A tryptophan on one of the target's helices stands out at this site, with aromatic side chains and a proline from the starting nanobody (VHH) gathered around it. The target is a SAM domain-containing protein from Platyhelminthes, and the sequence shown may be a single domain of it.

Target sequence: MTAKKNRHVLNWTPEDVVKWLHKYASPVGAKYSELFETNRISGMCLRLMTDEWLLRLGVVNQNDRSALMSHIYRMRLKYDSSDLSDMLKNN

Starting nanobody: QWQLVESGGGLVQAGGSLRLSCTASGFLHDGSMPGWYRQTAGNEREWVAFIWTTEFTPYADSVKGRFTISRDNAKNTVYLQMNSLKPEDTAVYYCAAFRVISGWKSWGQGTPVTVSS

Predicted structure:
Amino acid sequence: MTAKKNRHVLNWTPEDVVKWLHKYASPVGAKYSELFETNRISGMCLRLMTDEWLLRLGVVNQNDRSALMSHIYRMRLKYDSSDLSDMLKNN
Amino acid sequence: QWQLVESGGGLVQAGGSLRLSCTASGFLHDGSMPGWYRQTAGNEREWVAFIWTTEFTPYADSVKGRFTISRDNAKNTVYLQMNSLKPEDTAVYYCAAFRVISGWKSWGQGTPVTVSS
């Protein structure tokens, strides 16, 4: 709950992703945090993640993929809205 | 803004090797996830290989163990090393990259590969 909550998801390191999985995507996030860490999944990867690519990564349980994707979609909504606002201001 | 240009395709006998190159006119960052698709006549494009991270470079089942994707950021280039080629690998090969912010996929012009038996 420190300065990292101000950091845009596109700048998240794999370590930041693991922290987010534990803190904000649990319990399913904690279940797969080592898989994400081992494969060095960054915030950029999360931004483009899909159900198909979660399966290829090794999340074979469909309910777990759905839960992870729900957390990922909520995170994207937060940061995509901020990105659009920033783009309009920079015009 | 930037374009993807493939090269290295051609005619090769079965069992042979080819190395495809994809050079971007702009800079390929860590914020782009480059990869290769291929398309056979009368079919939709299918993915072949992608670089998501240095530790996550998935391959289509049909090419696992035979194809290797790599990148050289200094040359702004992505490679596909294709070994033990089969006639079924005959296709037009396309370089692709996902743009992280837009989620949009960009394509190159394609490079034809023909594998004769």

Residues are numbered sequentially along each chain, not by an antibody scheme. Nothing here is measured experimentally: structures and binding effects alike are computational predictions. Each round compares a variant with the reference, the best design so far, which is initially the starting nanobody. All mutations are in the binder.

Problem 1. Binder W52, in CDR2, lies against target C45, L48, M49 and W53. What does W52L do?

Solution. Computed binding is essentially unchanged, and the reference stays. Leucine keeps target C45 and W53, and the pose shifts. Binder W47, F56 and Y59 gain contacts with target E52, W53 and R56, respectively, while binder I101 loses its backbone hydrogen bond to target R47. The gains may offset the losses.

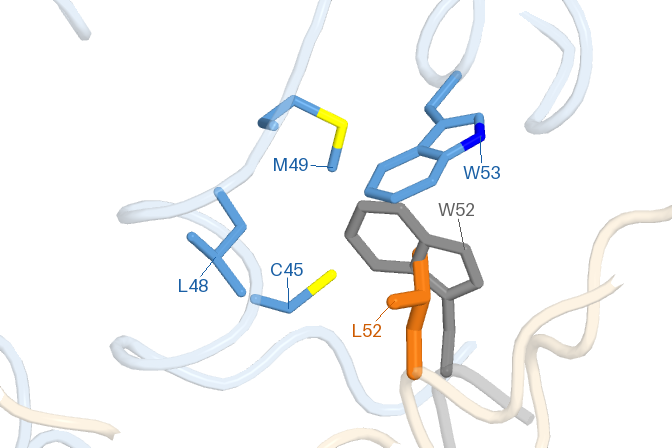
W52L is shown with the old side chain in gray, the new one in orange, and target C45, L48, M49 and W53 in blue. In every panel, a dashed line is a polar contact in that particular model; some don't hold up in repeat predictions, and the text doesn't count them.

Problem 2. Binder T53, in CDR2, hydrogen-bonds to the backbone of target N39 and touches target R40 and I41. How does T53V fare?

Solution. It is predicted to diminish binding, and no reliable pose emerges. Valine resembles threonine in shape but has no hydroxyl, which suggests that the hydrogen bond matters.

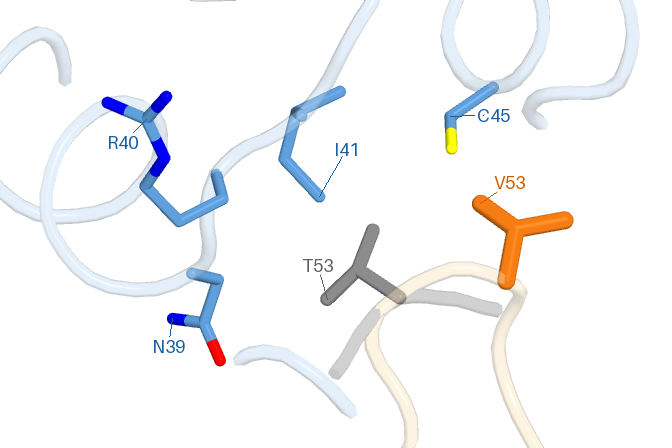
T53V appears beside target N39, R40, I41 and C45.

Problem 3. What happens when W52T replaces the binder ring that spans target C45, L48, M49 and W53?

Solution. The modelled interface deteriorates, leaving the binder's placement uncertain. Threonine is probably too small and polar to cover this largely hydrophobic patch, where leucine suffices.

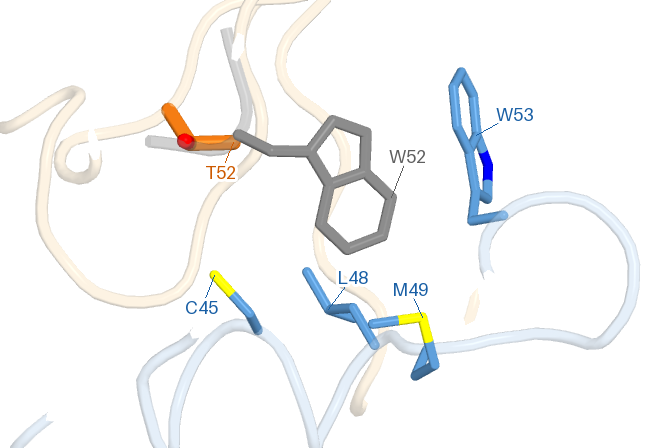
W52T is laid onto the reference pose, with target C45, L48, M49 and W53.

Problem 4. Binder W52 covers that same patch, while I101 in CDR3 touches target L10 and makes a backbone hydrogen bond to target R47. What follows from W52K plus I101L?

Solution. Computed binding goes down, and the complex cannot be modelled with confidence. Burying lysine's charge could be costly, but the two mutations are not separated here.

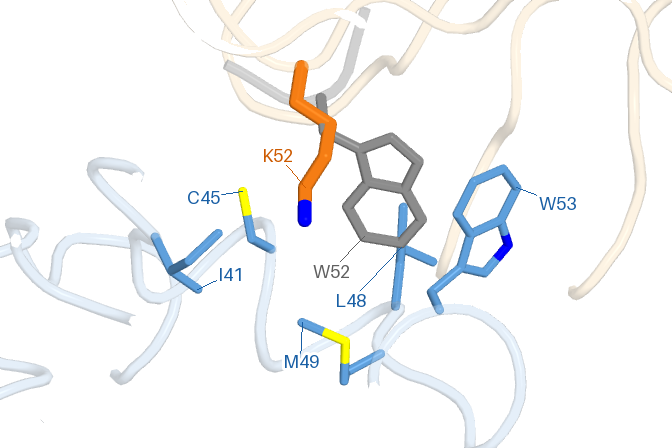
W52K is overlaid on the reference pose among target I41, C45, L48, M49 and W53.

Problem 5. Binder F56, in CDR2, rests on target R56 and L57. How does F56R compare?

Solution. This mutation is predicted to diminish binding. There is no dependable pose to inspect, though arginine plausibly sacrifices aromatic packing and brings a like charge toward target R56.

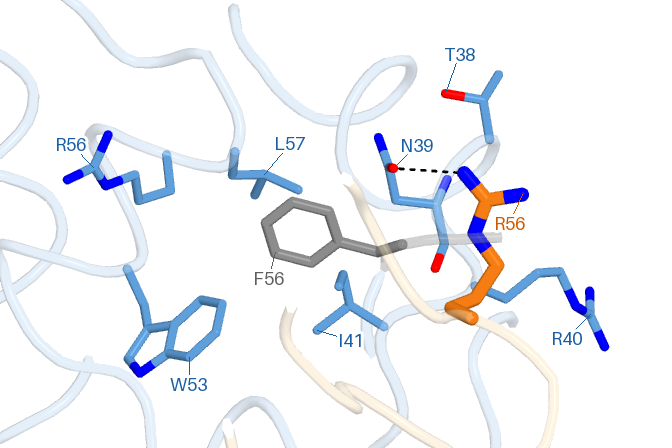
F56R is drawn with nearby target residues, including N39, W53, R56 and L57.

Problem 6. Binder G103, in CDR3, only grazes target L48. What is the effect of G103R?

Solution. Computed binding goes up sharply, and this variant becomes the reference. The arginine lies against target R47 and L48, so its long aliphatic stem probably supplies packing that glycine cannot. Its charge sits near target R47 and R76, both also positive, but any repulsion is apparently outweighed.

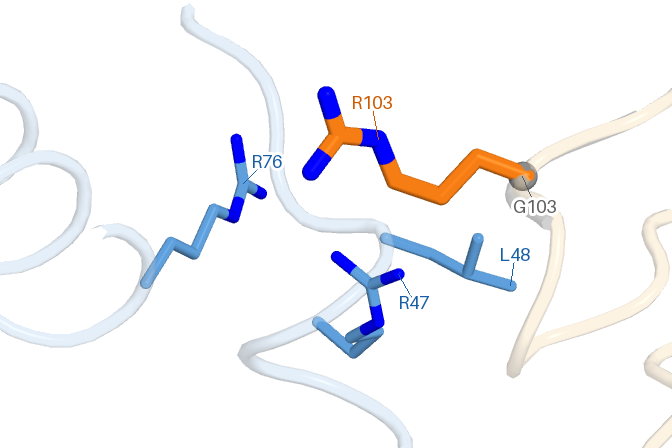
G103R is shown with target R47, L48 and R76.

Problem 7. Binder V100, in CDR3, now contacts target M44, R47 and L48, with a backbone hydrogen bond to that arginine. What does V100H change?

Solution. The modelled interface deteriorates. Histidine finds no consistent partner, and binder R103 comes away from target R47 and L48, although binder I101 picks up target M44. The larger, more polar ring seems to unseat the loop.

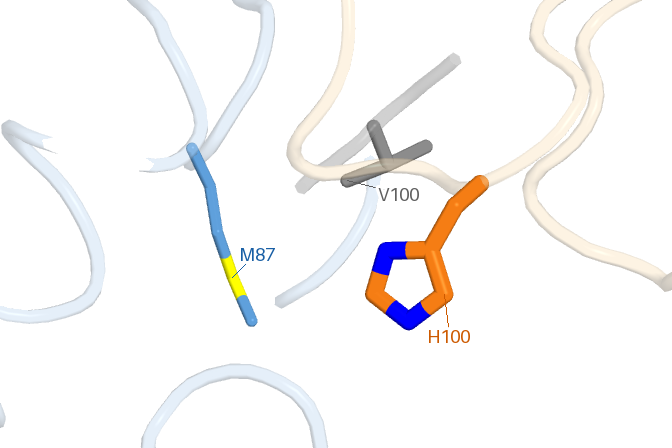
V100H is shown with the old binder laid onto the new pose, alongside target M87.

Problem 8. In the reference, binder I101 meets the target through a backbone hydrogen bond to R47. How does I101V, one carbon smaller, perform?

Solution. Computed binding goes down steeply. Valine touches target L10, but the hydrogen bond is absent. The loop may sit differently, yet round 1 loses the same bond without penalty, so the contacts do not fully explain the drop.

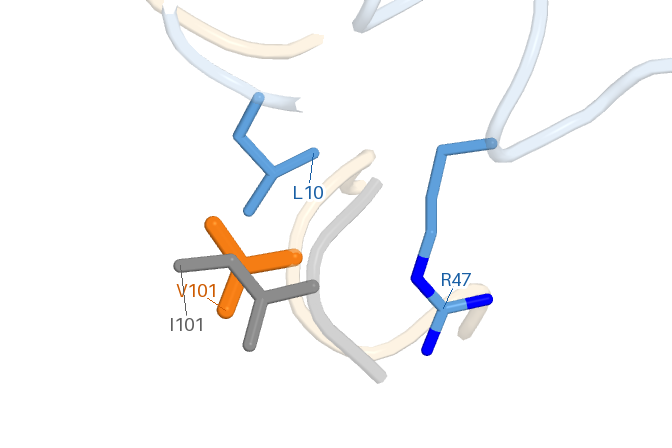
I101V appears with target L10 and R47.

Problem 9. Binder W52 covers target C45, L48, M49 and W53, and binder V100 meets target M44, R47 and L48. What comes of combining W52T and V100H?

Solution. The pair is predicted to diminish binding greatly, and yields no trustworthy pose. Each mutation is unfavorable alone, and together they probably disturb hydrophobic packing in both CDR2 and CDR3.

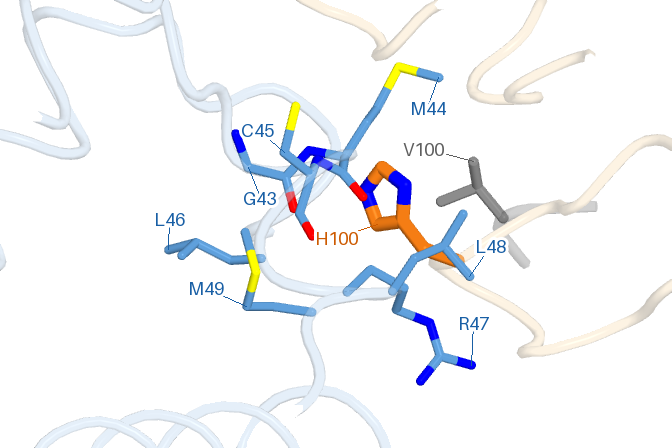
V100H is shown with the variant laid onto the reference pose, beside target G43 through M49.

Problem 10. Binder T53 still bonds to the backbone of target N39 and leans on target R40. What does T53Q do?

Solution. The modelled interface deteriorates severely, with no clear docking arrangement. Glutamine can form hydrogen bonds, but its amide lies farther from the main chain. Taken with T53V, this suggests a need for both a polar group and a short reach.

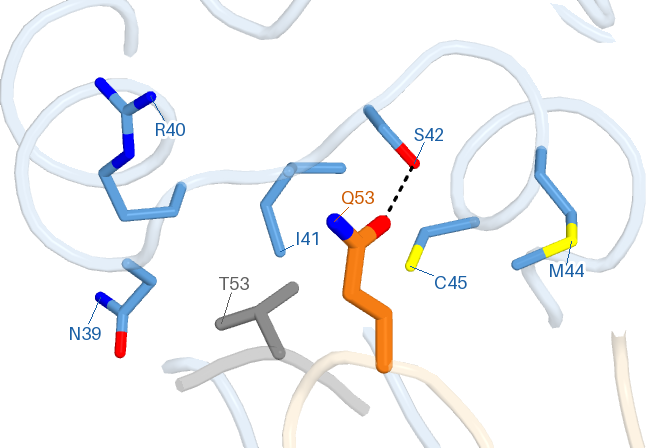
T53Q is drawn near target N39, R40, I41, S42, M44 and C45.

Problem 11. Binder S32, in CDR1, has no persistent contact with the target. How does S32W fare?

Solution. It is predicted to boost binding, and joins G103R in the reference. Tryptophan makes no persistent target contact either, so the contacts offer no explanation. An effect on loop shape is possible but unproven.

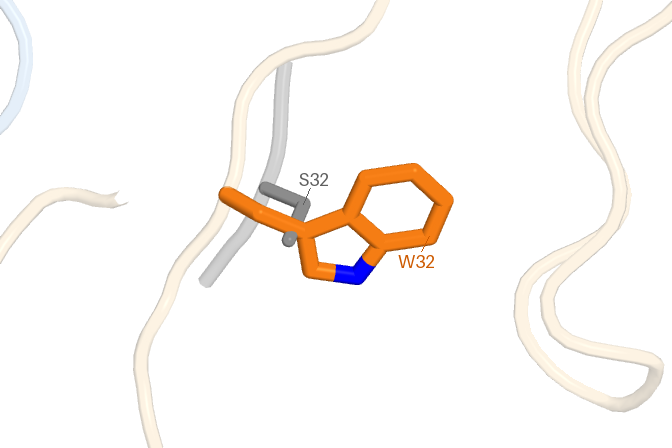
S32W is shown with no target residue close enough to be drawn.

Problem 12. In CDR2, binder F50 touches target W53, while binder T53 engages target N39 and R40. What results from F50S with T53D?

Solution. Computed binding goes down a long way, and the pose is unresolved. Serine offers little nonpolar surface, and charged aspartate cannot donate a hydrogen bond as threonine does. Either or both could be responsible.

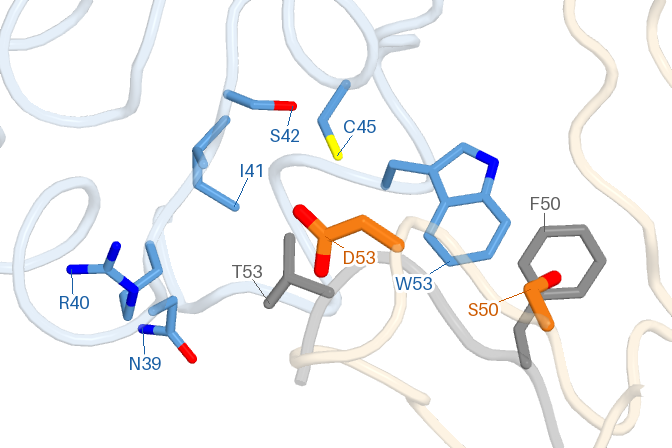
T53D and F50S appear with target N39, R40, I41, S42, C45 and W53.

Problem 13. Binder P58, in CDR2, sits against target W53, and binder R99, in CDR3, just brushes target L48. How do P58A and R99Y perform together?

Solution. The modelled interface deteriorates greatly, and the binder has no reliable placement. Losing proline's rigidity and packing may matter, as may a new aromatic ring in CDR3, but neither mutation is tested alone.

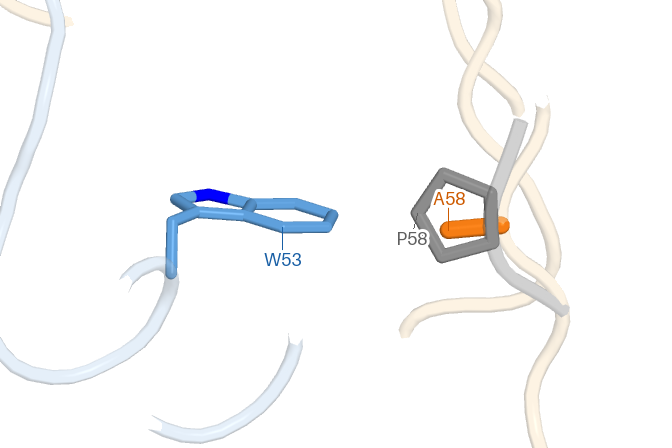
P58A is laid onto the reference pose next to target W53.

Problem 14. Binder M33, in CDR1, reaches target M44, C45 and L48, and binder F50 meets target W53. What is the effect of M33I plus F50L?

Solution. Computed binding goes up, and both mutations are carried forward. Leucine retains target W53, isoleucine keeps only target L48, and binder F98 no longer packs against that residue. The thinner contacts do not account for the gain. Compact aliphatic side chains may fit more comfortably, though neither can be credited individually.

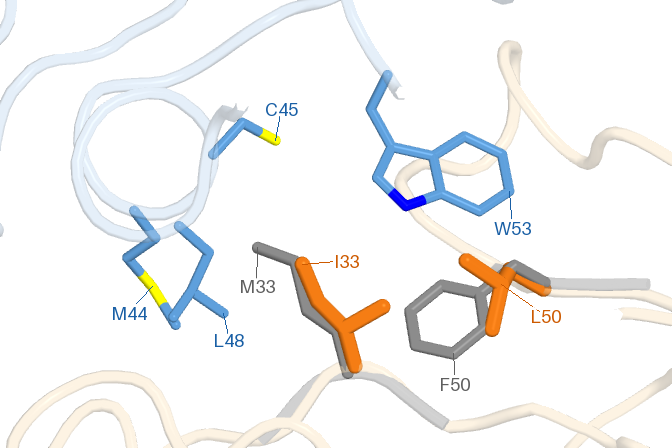
M33I and F50L are shown with target M44, C45, L48 and W53.

Problem 15. Binder F56 now lies against target N39, R56 and L57. What happens with F56G?

Solution. The mutation is predicted to diminish binding sharply, and no convincing pose remains. Glycine removes the side chain and loosens the backbone. Since arginine also fares poorly here, the ring's packing is probably important.

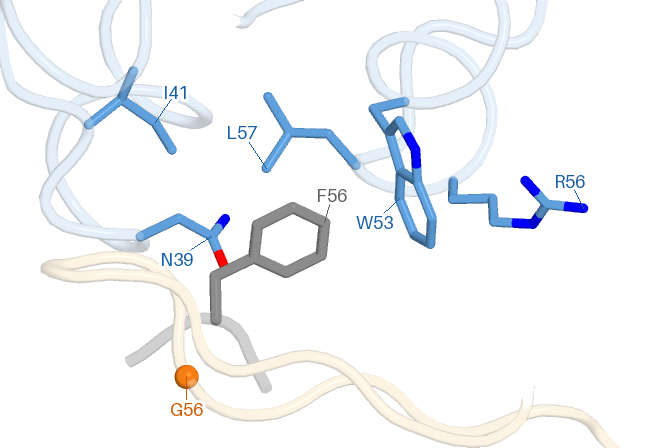
F56G is overlaid on the reference pose with target N39, I41, W53, R56 and L57.

Problem 16. Binder T53 engages target N39 and R40, while binder R103 rests on target R47 and L48, near R76. How does T53Q with R103I compare?

Solution. Computed binding goes down heavily, with the docking left uncertain. T53Q causes a large loss by itself in round 10 and could explain this one, so little can be concluded about R103I.

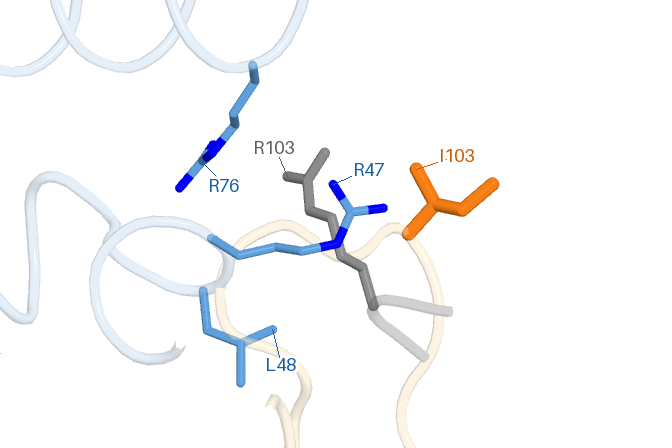
R103I is laid onto the reference pose beside target R47, L48 and R76.

Problem 17. Binder F98, in CDR3, now makes only glancing contact with target L48. What does F98S do?

Solution. The modelled interface deteriorates severely. Serine also skims target L48, but binder V100 loses its backbone hydrogen bond to target R47. The phenylalanine may brace CDR3 in the shape that presents this bond.

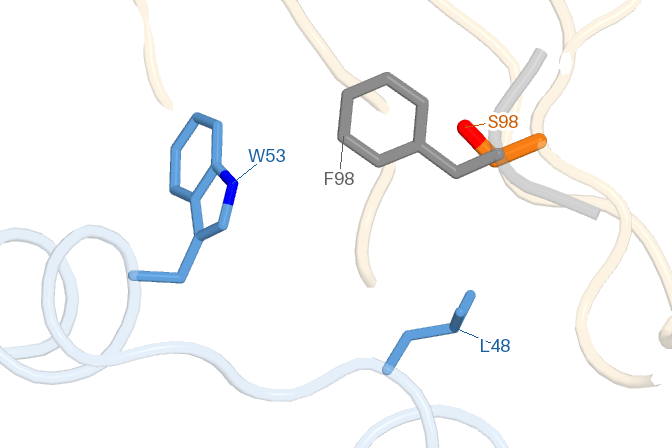
F98S appears with target L48 and W53.

Problem 18. Binder W52 spans target C45, L48, M49 and W53, and its CDR2 neighbor E55 touches target N39 and R40. What follows from W52I with E55V?

Solution. Together they are predicted to diminish binding greatly, and no dependable pose emerges. Isoleucine branches closer to the backbone than the tolerated leucine and may fit less well, while valine removes a negative charge near target R40. Their separate effects are unknown.

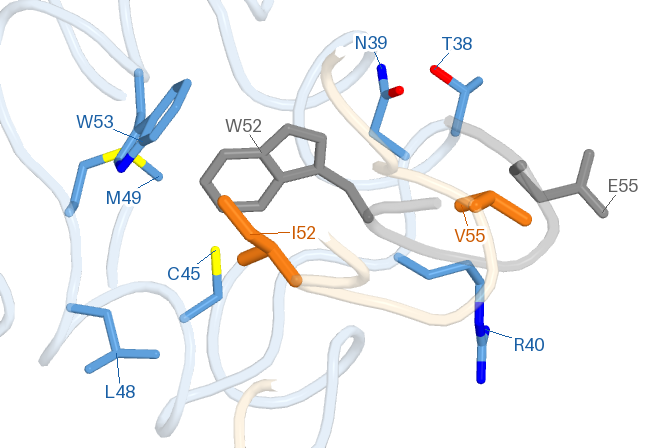
W52I and E55V are drawn with target T38, N39, R40, C45, L48, M49 and W53.

The best design in the series is the round 14 variant, which carries S32W, M33I, F50L and G103R. Its computed binding is far better than that of the start, and its interface is modelled with confidence.

Final nanobody: QWQLVESGGGLVQAGGSLRLSCTASGFLHDGWIPGWYRQTAGNEREWVALIWTTEFTPYADSVKGRFTISRDNAKNTVYLQMNSLKPEDTAVYYCAAFRVISRWKSWGQGTPVTVSS

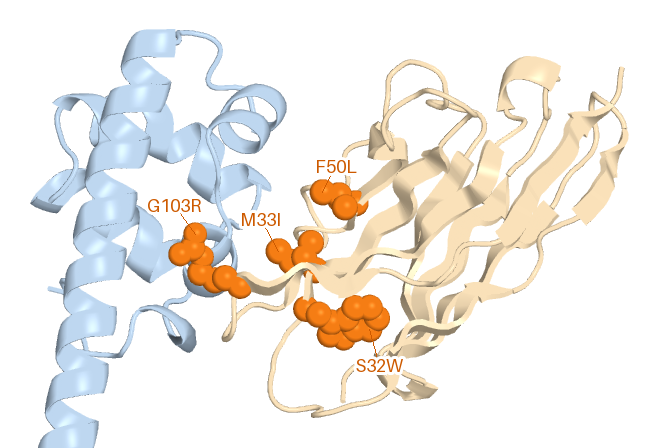
The whole final complex shows the target in pale blue and the binder in pale orange, with side chains that differ from the start as orange spheres.

Against this target, the predictions favor a hydrophobic binder face over target C45, L48, M49 and W53. Binder W52 spans that patch, I33 adds contact with target L48, and L50, P58 and framework W47 surround target W53. Position 52 appears to need a sizeable nonpolar side chain, with leucine roughly matching tryptophan in the starting design. Beside the patch, the models favor threonine at binder position 53, whose short polar side chain bonds to the backbone of target N39, and phenylalanine at 56, lying against target N39, R56 and L57.

In CDR3, the predictions favor V100 and I101, with their backbone hydrogen bonds to target R47, and a long arginine at 103 against target R47 and L48, despite the nearby positive charges. They also favor aromatic residues at binder positions 32 and 98, which have little or no direct contact with the target.

The changes to avoid, by these predictions, are a small polar residue at binder position 52, removing the hydroxyl or lengthening the side chain at 53, losing the ring at 56 or 98, histidine at 100, and shortening 101 to valine. Binder E55, P58 and R99 are changed only in unfavorable pairs, so keeping them is a reasonable precaution on weaker evidence.